# Mutating a nanobody against a ubiquitin-like domain

The target is a ubiquitin-like domain-containing protein from Pancrustacea.

Target sequence: MSVYLMLRRMKITMFTDATESTKVSELKRIIQGLTKVEPDNQRLLTEDNRVMEDDCPLSDYGLTSATAKAQSPASLSLAFRMGKWRI

Starting nanobody, numbered sequentially along the chain: QVQLVESGGGSVQAGGSLRLSCAASGRTFSLKVMAWFRQAPGKERENVAVIFLSSGSTYYAESVKGRFTISRDNAKNTVYLQMNSLKPEDTAVYYCAASRSRLIIADSDSPYDYWGQGTQVTVSS

In silico complex, binder last:
């Protein structure tokens, strides 16, 4: 089942599709492809500021086809480690 | 290497319709996203519509929602933009773009690896 994600870091908004079963680690690799930041230097957070764990699927965080729609994507925050974590 | 060639542009009166085509050739199986952008004289280029090639999911700029439809023909590596209820404000050069990444940046050229030459659309009142 497809989910649609809006990833926000600083003033930049990014969009991607994924599936409910996509692992957080896989999403970090997608982000690595564009941004060139290693997954170990990435932190993804839910809208309520929970840190998302690499081995968990997106569905563990309530990201489903019912809640993360193309016209109403789910919002996540993205931080990179550059000495300290920065959102 | 991928080449993108747009076609279908032209002149039409307000309220009319046009269908743009974007044919992709070369190593097209690497593409994850295709999109239409447009640039009116004196304005910055803006995203119009996006299609995620694996899922078929689509995204539209607010100014074109309900009037434009992006679609694809899997057999021909071709993406279309059906433009209905055209307004003079839609006058622009329309560009096809493609990305090898599933991640795009909102209303930005940066994620797109390949671009067509553009096709002119002119809507007269």
């Amino acid at each position: 089942m497809s989910v649609y994600l809006m990833l926000r870091r600083m003033k930049i908004t990014m969009f991607t599709d994924a599936t409910e079963s996509t692992k957080v680690s896989e999403l970090k690799r997608i982000i690595q492809g564009l941004t060139k930041v290693e997954p170990d230097n990435q932190r993804l957070l839910t809208e309520d500021n929970r840190v998302m764990e690499d081995d968990c699927p997106l569905s563990d965080y309530g990201l489903t086809s019912a809640t993360a729609k193309a016209q109403s994507p789910a919002s996540l925050s993205l931080a990179f480690r550059m000495g300290k974590w920065r959102i | 290497q991928v080449q993108l060639v747009e076609s279908g542009g032209g002149s039409v009166q307000a309220g009319g319709s046009l269908r743009l085509s974007c044919a992709a050739s070369g190593r097209t199986f690497s593409l994850k996203v295709m999109a239409w952008f447009r640039q009116a004289p004196g304005k910055e280029r803006e995203n119009v519509a996006v299609i995620f090639l694996s899922s078929g999911s689509t995204y539209y700029a607010e100014s074109v929602k309900g009037r434009f439809t992006i679609s694809r023909d899997n057999a021909k590596n071709t993406v279309y933009l059906q433009m209905n209820s055209l307004k003079p404000e839609d006058t622009a050069v329309y560009y096809c773009a493609a990305s090898r990444s599933r991640l795009i940046i909102a209303d930005s050229d940066s994620p797109y690896d390949y671009w067509g030459q553009g096709t002119q659309v002119t809507v007269s009142s």

All structures and effects on binding described here are computed predictions, not measurements.

## CDR3 beside the target's helix

The starting nanobody is the first template, the best design so far against which a mutant is judged. Its CDR3 residue Ile105 rests on Leu34 in the target's helix. Which way does predicted affinity move with I105L?

Downward. The mutant has no reliable docked structure. Leucine is just as hydrophobic but branches farther from the backbone, so shape may matter here.

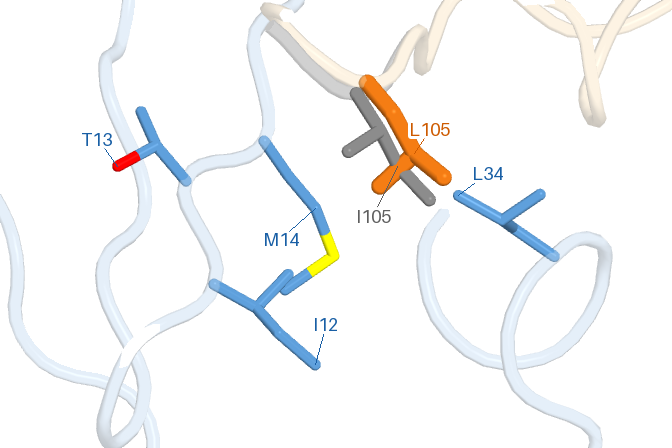
I105L near target Ile12, Met14 and Leu34, with the old side chain gray, the new one orange and target residues blue. Here and below, any dashes link polar atoms that lie close in one sampled model; the text goes by what most predictions agree on, which may be fewer bonds.

The binder's Arg102 forms a salt bridge with target Asp17 and a backbone hydrogen bond to Thr16. With Ile105 still on Leu34, does R102K+I105T leave predicted binding intact?

No, it impairs it, and the placement is uncertain. Lysine keeps the charge but has fewer hydrogen-bonding options, while threonine offers less hydrophobic surface. Either could be responsible.

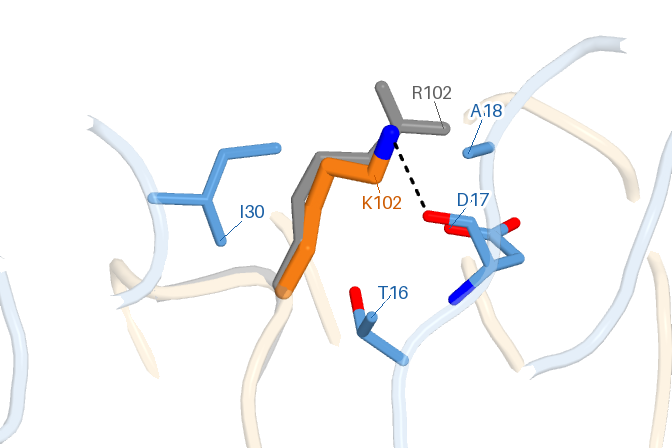
R102K near target Thr16, Asp17 and Ile30.

## Packing along the target's strand

In CDR2, Phe52 lies against target Thr16 and Asp17, and Tyr59 against Phe15. Is the interaction likely to be reinforced by F52N+Y59K?

No, likely undermined, with no clear binding mode. Replacing both rings with polar side chains probably removes useful cover from the strand.

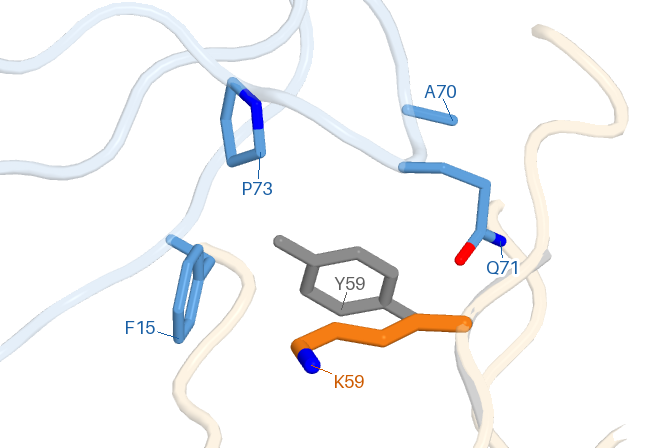
Y59K, overlaid on the template's pose, near target Phe15, Ala70 and Gln71.

The binder's Ser101 has no steady contact, while Leu103 nestles among target Met14, Thr16, Ile31 and Leu34. Where does predicted affinity go with S101L+L103Y?

It falls, and the mutant finds no settled position. Tyrosine may be too bulky for this groove between strand and helix, though Leu101 could also contribute.

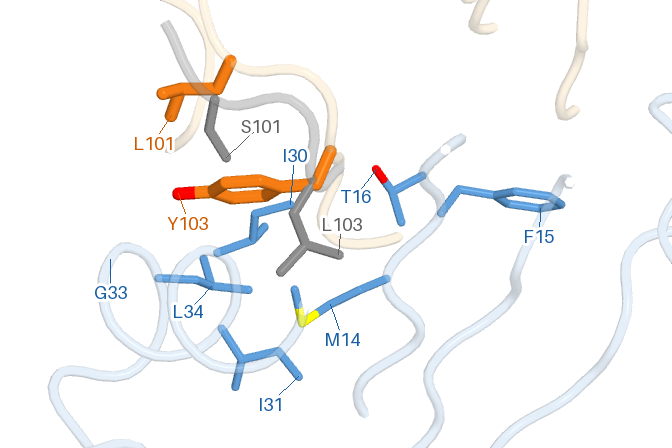
S101L+L103Y near target Met14, Thr16, Ile31 and Leu34.

Farther along from Leu103, the binder's Ala106 pairs its backbone with target Thr13 and touches Thr13 and Phe15. Does predicted binding survive L103I+A106I?

Yes, and it improves, making this the new template. Ile103 trades Ile31 for Ile30, Ile106 keeps alanine's partners, and Phe52 loses touch with Asp17. Isoleucine favors an extended backbone and adds bulk at 106, which may suit strand pairing, but the two mutations cannot be credited separately.

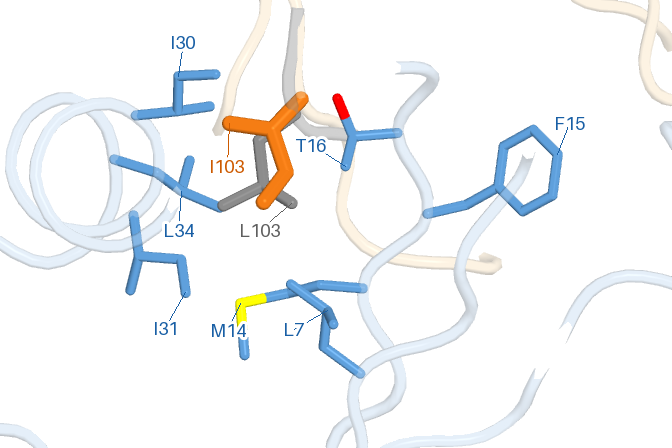
L103I near target Met14, Thr16, Ile30 and Leu34.

In this template, Ile105 touches target Ile12 as well as Leu34. Is I105L likely to strengthen the interaction here?

No, it likely weakens it. Leu105 keeps Leu34 but exchanges Ile12 for Met14, and Ile103 picks up Ile31. These contacts do not clearly explain the loss.

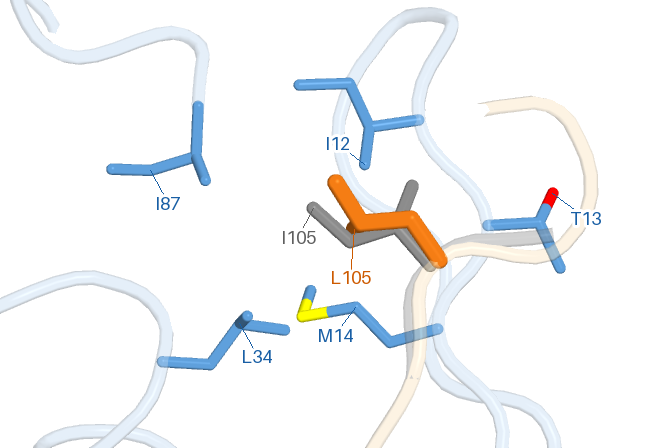
I105L near target Ile12, Met14 and Leu34.

## The CDR2 side of the interface

The binder's Phe52 now covers target Phe15 and Thr16. Which direction does predicted affinity take with F52V?

Downward. Val52 reaches only Phe15, and the nanobody shifts. Its Ser55 and Ser57 lose their hydrogen bonds to Asp17 and Tyr4, respectively, while Ser55 settles against Tyr4, Ser57 touches Ala70 and Thr58 pairs backbones with Ala70. The large ring seems to hold CDR2 in place.

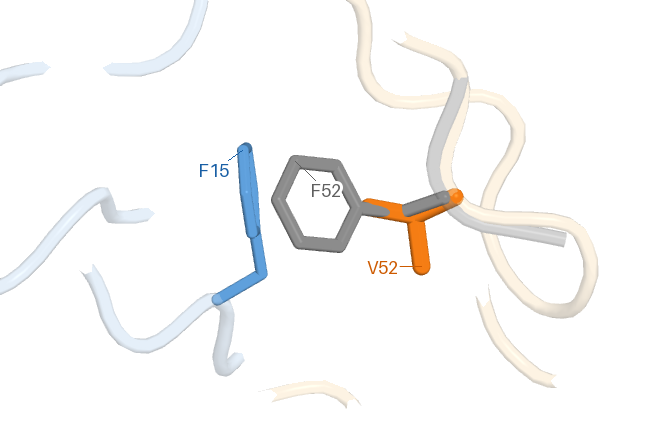
F52V near target Phe15, with the template laid onto the mutant's pose.

The binder's Ser57 touches and hydrogen-bonds to target Tyr4. Does S57P leave predicted binding intact?

Yes, essentially untouched, and the template stays. Pro57 merely grazes Ala70, while Arg102 gains packing on Asp17 and Ile103 on Ile31. The Tyr4 bond appears dispensable, or these gains offset it.

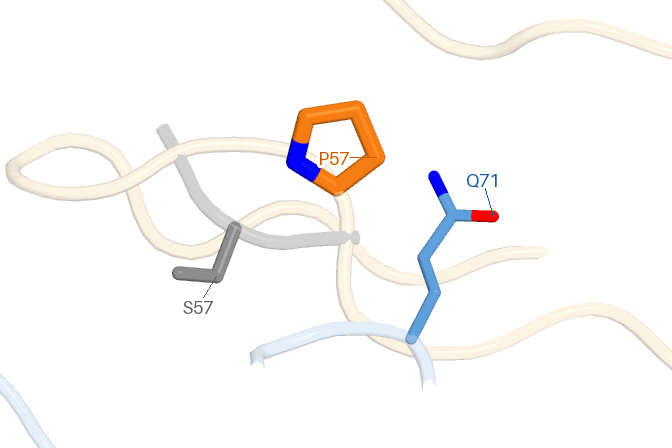
S57P near target Gln71, with the template laid onto the mutant's pose.

## CDR3 and the contacts around target Asp17

Besides its salt bridge and Thr16 bond, Arg102 now hydrogen-bonds to the backbone of target Asp17 and leans on Ile30. The binder's Ile104 packs and pairs backbones with Phe15. Is the interaction likely to be reinforced by R102N+I104L?

No, likely badly undermined, with no dependable pose. Asparagine may be too short to take over arginine's contacts, and leucine may pair less well with the strand.

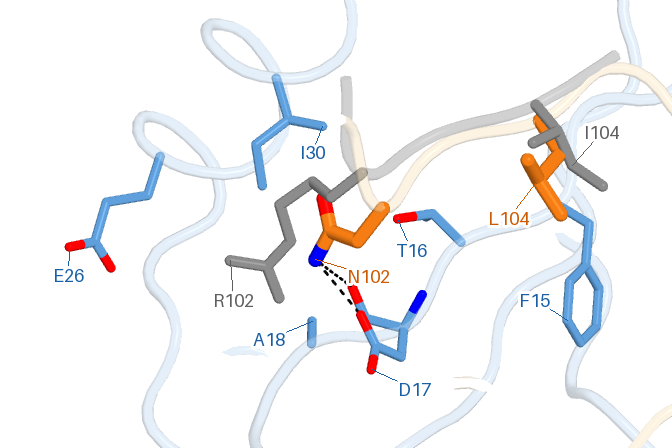
R102N+I104L near target Phe15, Thr16, Asp17 and Ile30.

Ile104 sits on target Phe15, and Ile105 on Ile12 and Leu34. How does predicted affinity move with I104G+I105L?

Sharply downward, and the docking is unresolved. Leu105 alone was already unfavorable; glycine probably adds to the damage by uncovering Phe15 and loosening the paired backbone.

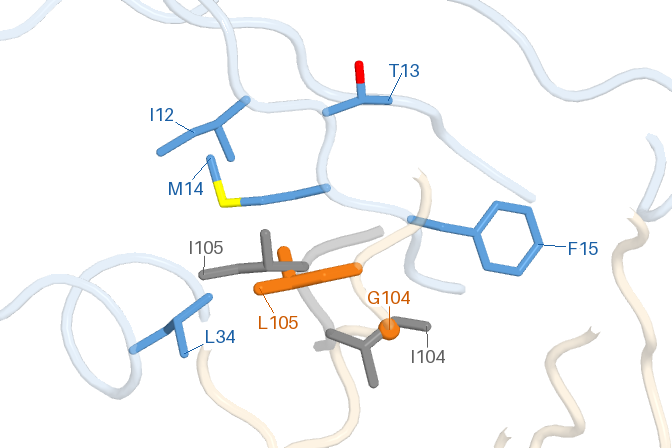
I104G+I105L near target Ile12, Phe15 and Leu34.

Arg102 links the binder to target Thr16, Asp17 and Ile30. Does predicted binding hold up under R102I alone?

No, it is severely impaired, with no trustworthy placement. Isoleucine's side chain cannot hydrogen-bond, which suggests that Asp17 needs a polar partner here.

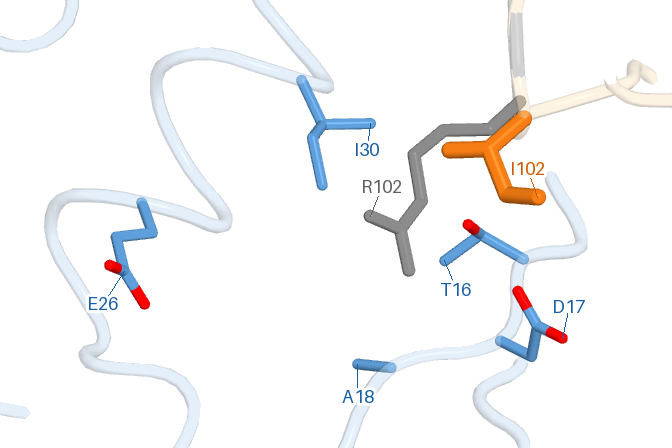
R102I near target Thr16, Asp17 and Ile30.

CDR2's Ser55 also hydrogen-bonds to target Asp17, while Ile105 covers Ile12 and Leu34. Is S55L+I105D likely to reinforce the interaction?

No, it likely weakens it greatly, and no convincing complex emerges. Both mutations look mismatched: one removes a hydroxyl beside an acid, and the other brings a charge to a hydrophobic patch.

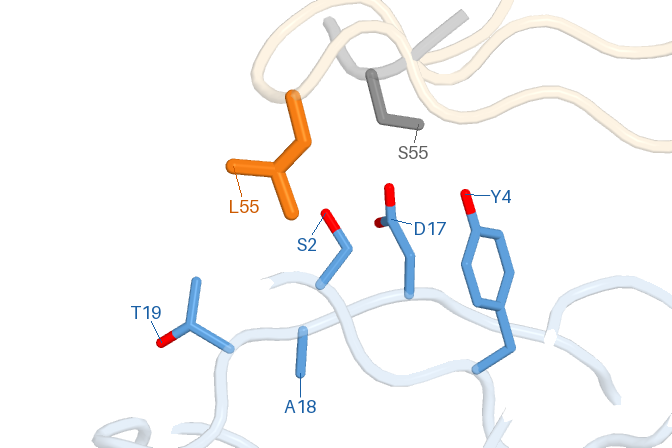
S55L near target Ser2, Tyr4 and Asp17.

The template still has Arg102 on target Thr16, Asp17 and Ile30, and Ile105 on Ile12 and Leu34. Which way does predicted affinity move with R102H+I105L?

Strongly upward, and this becomes the template. His102 keeps the bonds involving backbone and the Ile30 contact, with a hydrogen bond to Asp17 replacing the salt bridge. Leu105 touches Met14 and Leu34, Ile103 gains Ile31, and Ser101 bonds to the backbone of target Gly33.

Since I105L alone was unfavorable on the same template, histidine makes the difference between those two mutants. Its compact ring may let the loop sit closer while still satisfying Asp17. Whether Leu105 helps alongside it is untested.

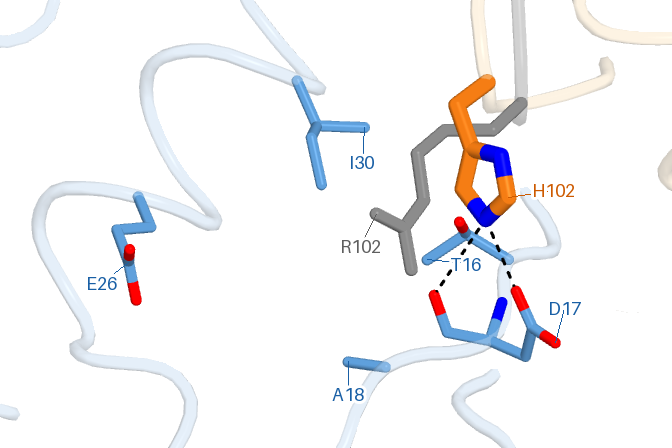
R102H near target Thr16, Asp17 and Ile30.

## Target Phe15 and its surroundings

The binder's Ile104 packs and pairs backbones with target Phe15. Does I104F leave predicted binding intact?

Yes, and it improves it, giving a new template. Phe104 keeps both interactions, while Phe52 regains Asp17, Ser57 bonds to target Ser2 and Ile106 reaches Met6. A broader ring against Phe15 may seat both loops better.

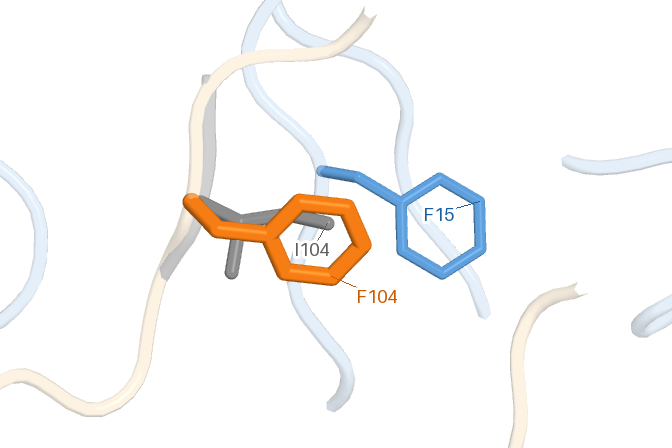
I104F beside target Phe15.

In CDR2, Ser55 hydrogen-bonds to target Asp17 and Tyr59 rests on Phe15. Is the interaction likely to be reinforced by S55K+Y59F?

No, likely much undermined. Phe59 keeps Phe15, but Lys55 bonds to Ser2 instead of Asp17, and the binder's Ser57 loses its hold on both Ser2 and Asp17. Lysine may be too long for this polar cluster, although the missing tyrosine hydroxyl could matter too.

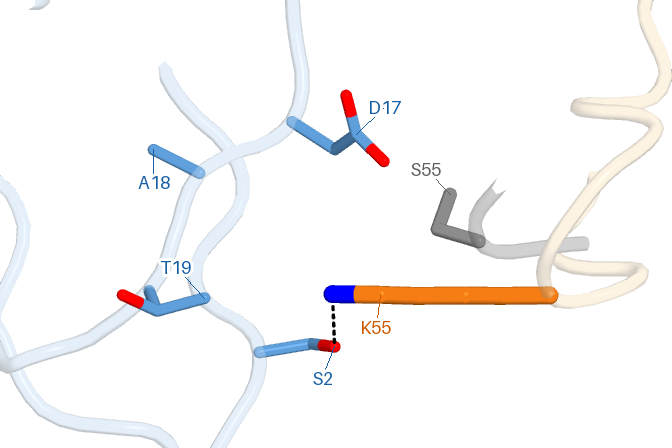
S55K near target Ser2, Asp17 and Thr19.

Ile103 fills the groove lined by target Met14, Thr16, Ile30, Ile31 and Leu34, and Phe104 lies on Phe15. Where does predicted affinity go with I103F+F104A?

Steeply down, leaving the binding mode undefined. Plausibly the ring crowds the groove while alanine leaves Phe15 exposed.

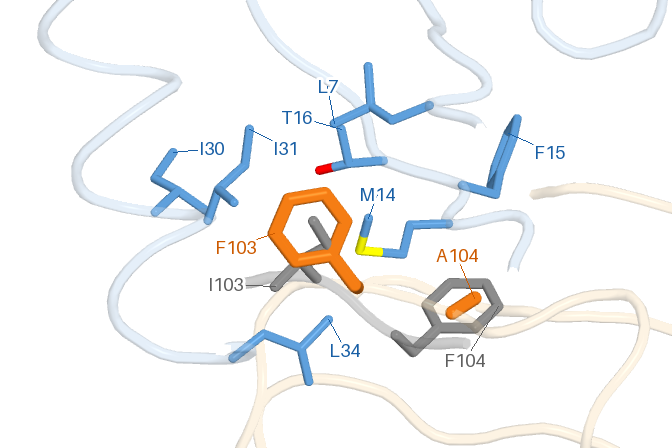
I103F+F104A near target Met14, Phe15, Ile30 and Leu34.

The binder's Tyr59 and Phe104 both touch target Phe15. Is predicted binding preserved with Y59W+F104Y?

No, it suffers greatly. Tyr104 retains phenylalanine's contacts, but Trp59 leaves Phe15 for Ala70 and Gln71, and the backbone of binder Tyr60 bonds to Gln71. Phe52 and Ser55 gain contacts with Tyr4, while the serines' bonds to Asp17 and Ser2 disappear. This rearrangement suggests that tryptophan displaces CDR2, though neither mutation is tested alone.

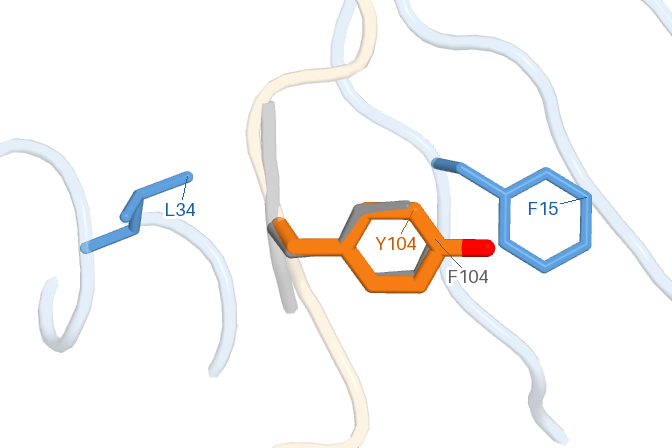
F104Y near target Phe15 and Leu34.

## What the target asks of a binder

The best design carries R102H+L103I+I104F+I105L+A106I. It has a confidently modelled interface and is predicted to bind far better than the starting nanobody.

Final sequence: QVQLVESGGGSVQAGGSLRLSCAASGRTFSLKVMAWFRQAPGKERENVAVIFLSSGSTYYAESVKGRFTISRDNAKNTVYLQMNSLKPEDTAVYYCAASRSHIFLIDSDSPYDYWGQGTQVTVSS

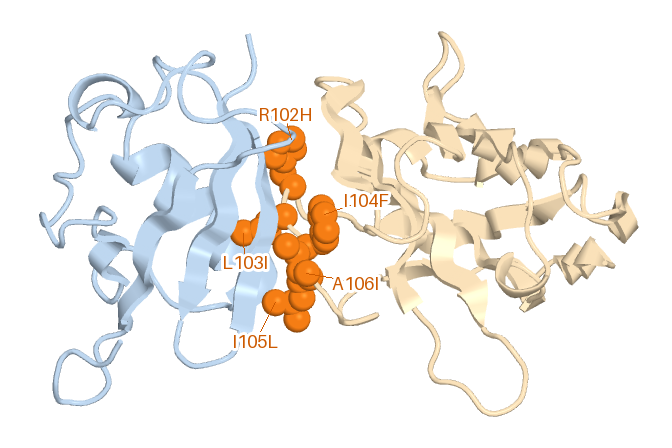
The final complex, with the target pale blue, the binder pale orange and the mutated side chains as orange spheres.

The predictions favor a CDR3 that extends the target's sheet, with binder positions 104 and 106 pairing backbones with Phe15 and Thr13. Phenylalanine suits 104, and isoleucine works at 106. Aliphatic side chains at 103 and 105 cover the hydrophobic patch around target Leu34, with leucine at 105 favored only in the company of His102.

Position 102 appears to need a polar side chain that reaches target Asp17. Histidine does best, so a salt bridge is not required. In CDR2, the predictions favor keeping Phe52 and Tyr59 against target Phe15 and a small hydrogen-bonding Ser55 beside Asp17. Position 57 tolerates proline, at least in an earlier template.

The clearest mutations to avoid are isoleucine at 102 and valine at 52. On evidence from double mutants only, the predictions also disfavor aromatics at 103, tiny residues at 104, polar or charged ones at 105, bulky ones at 55, and replacing Tyr59.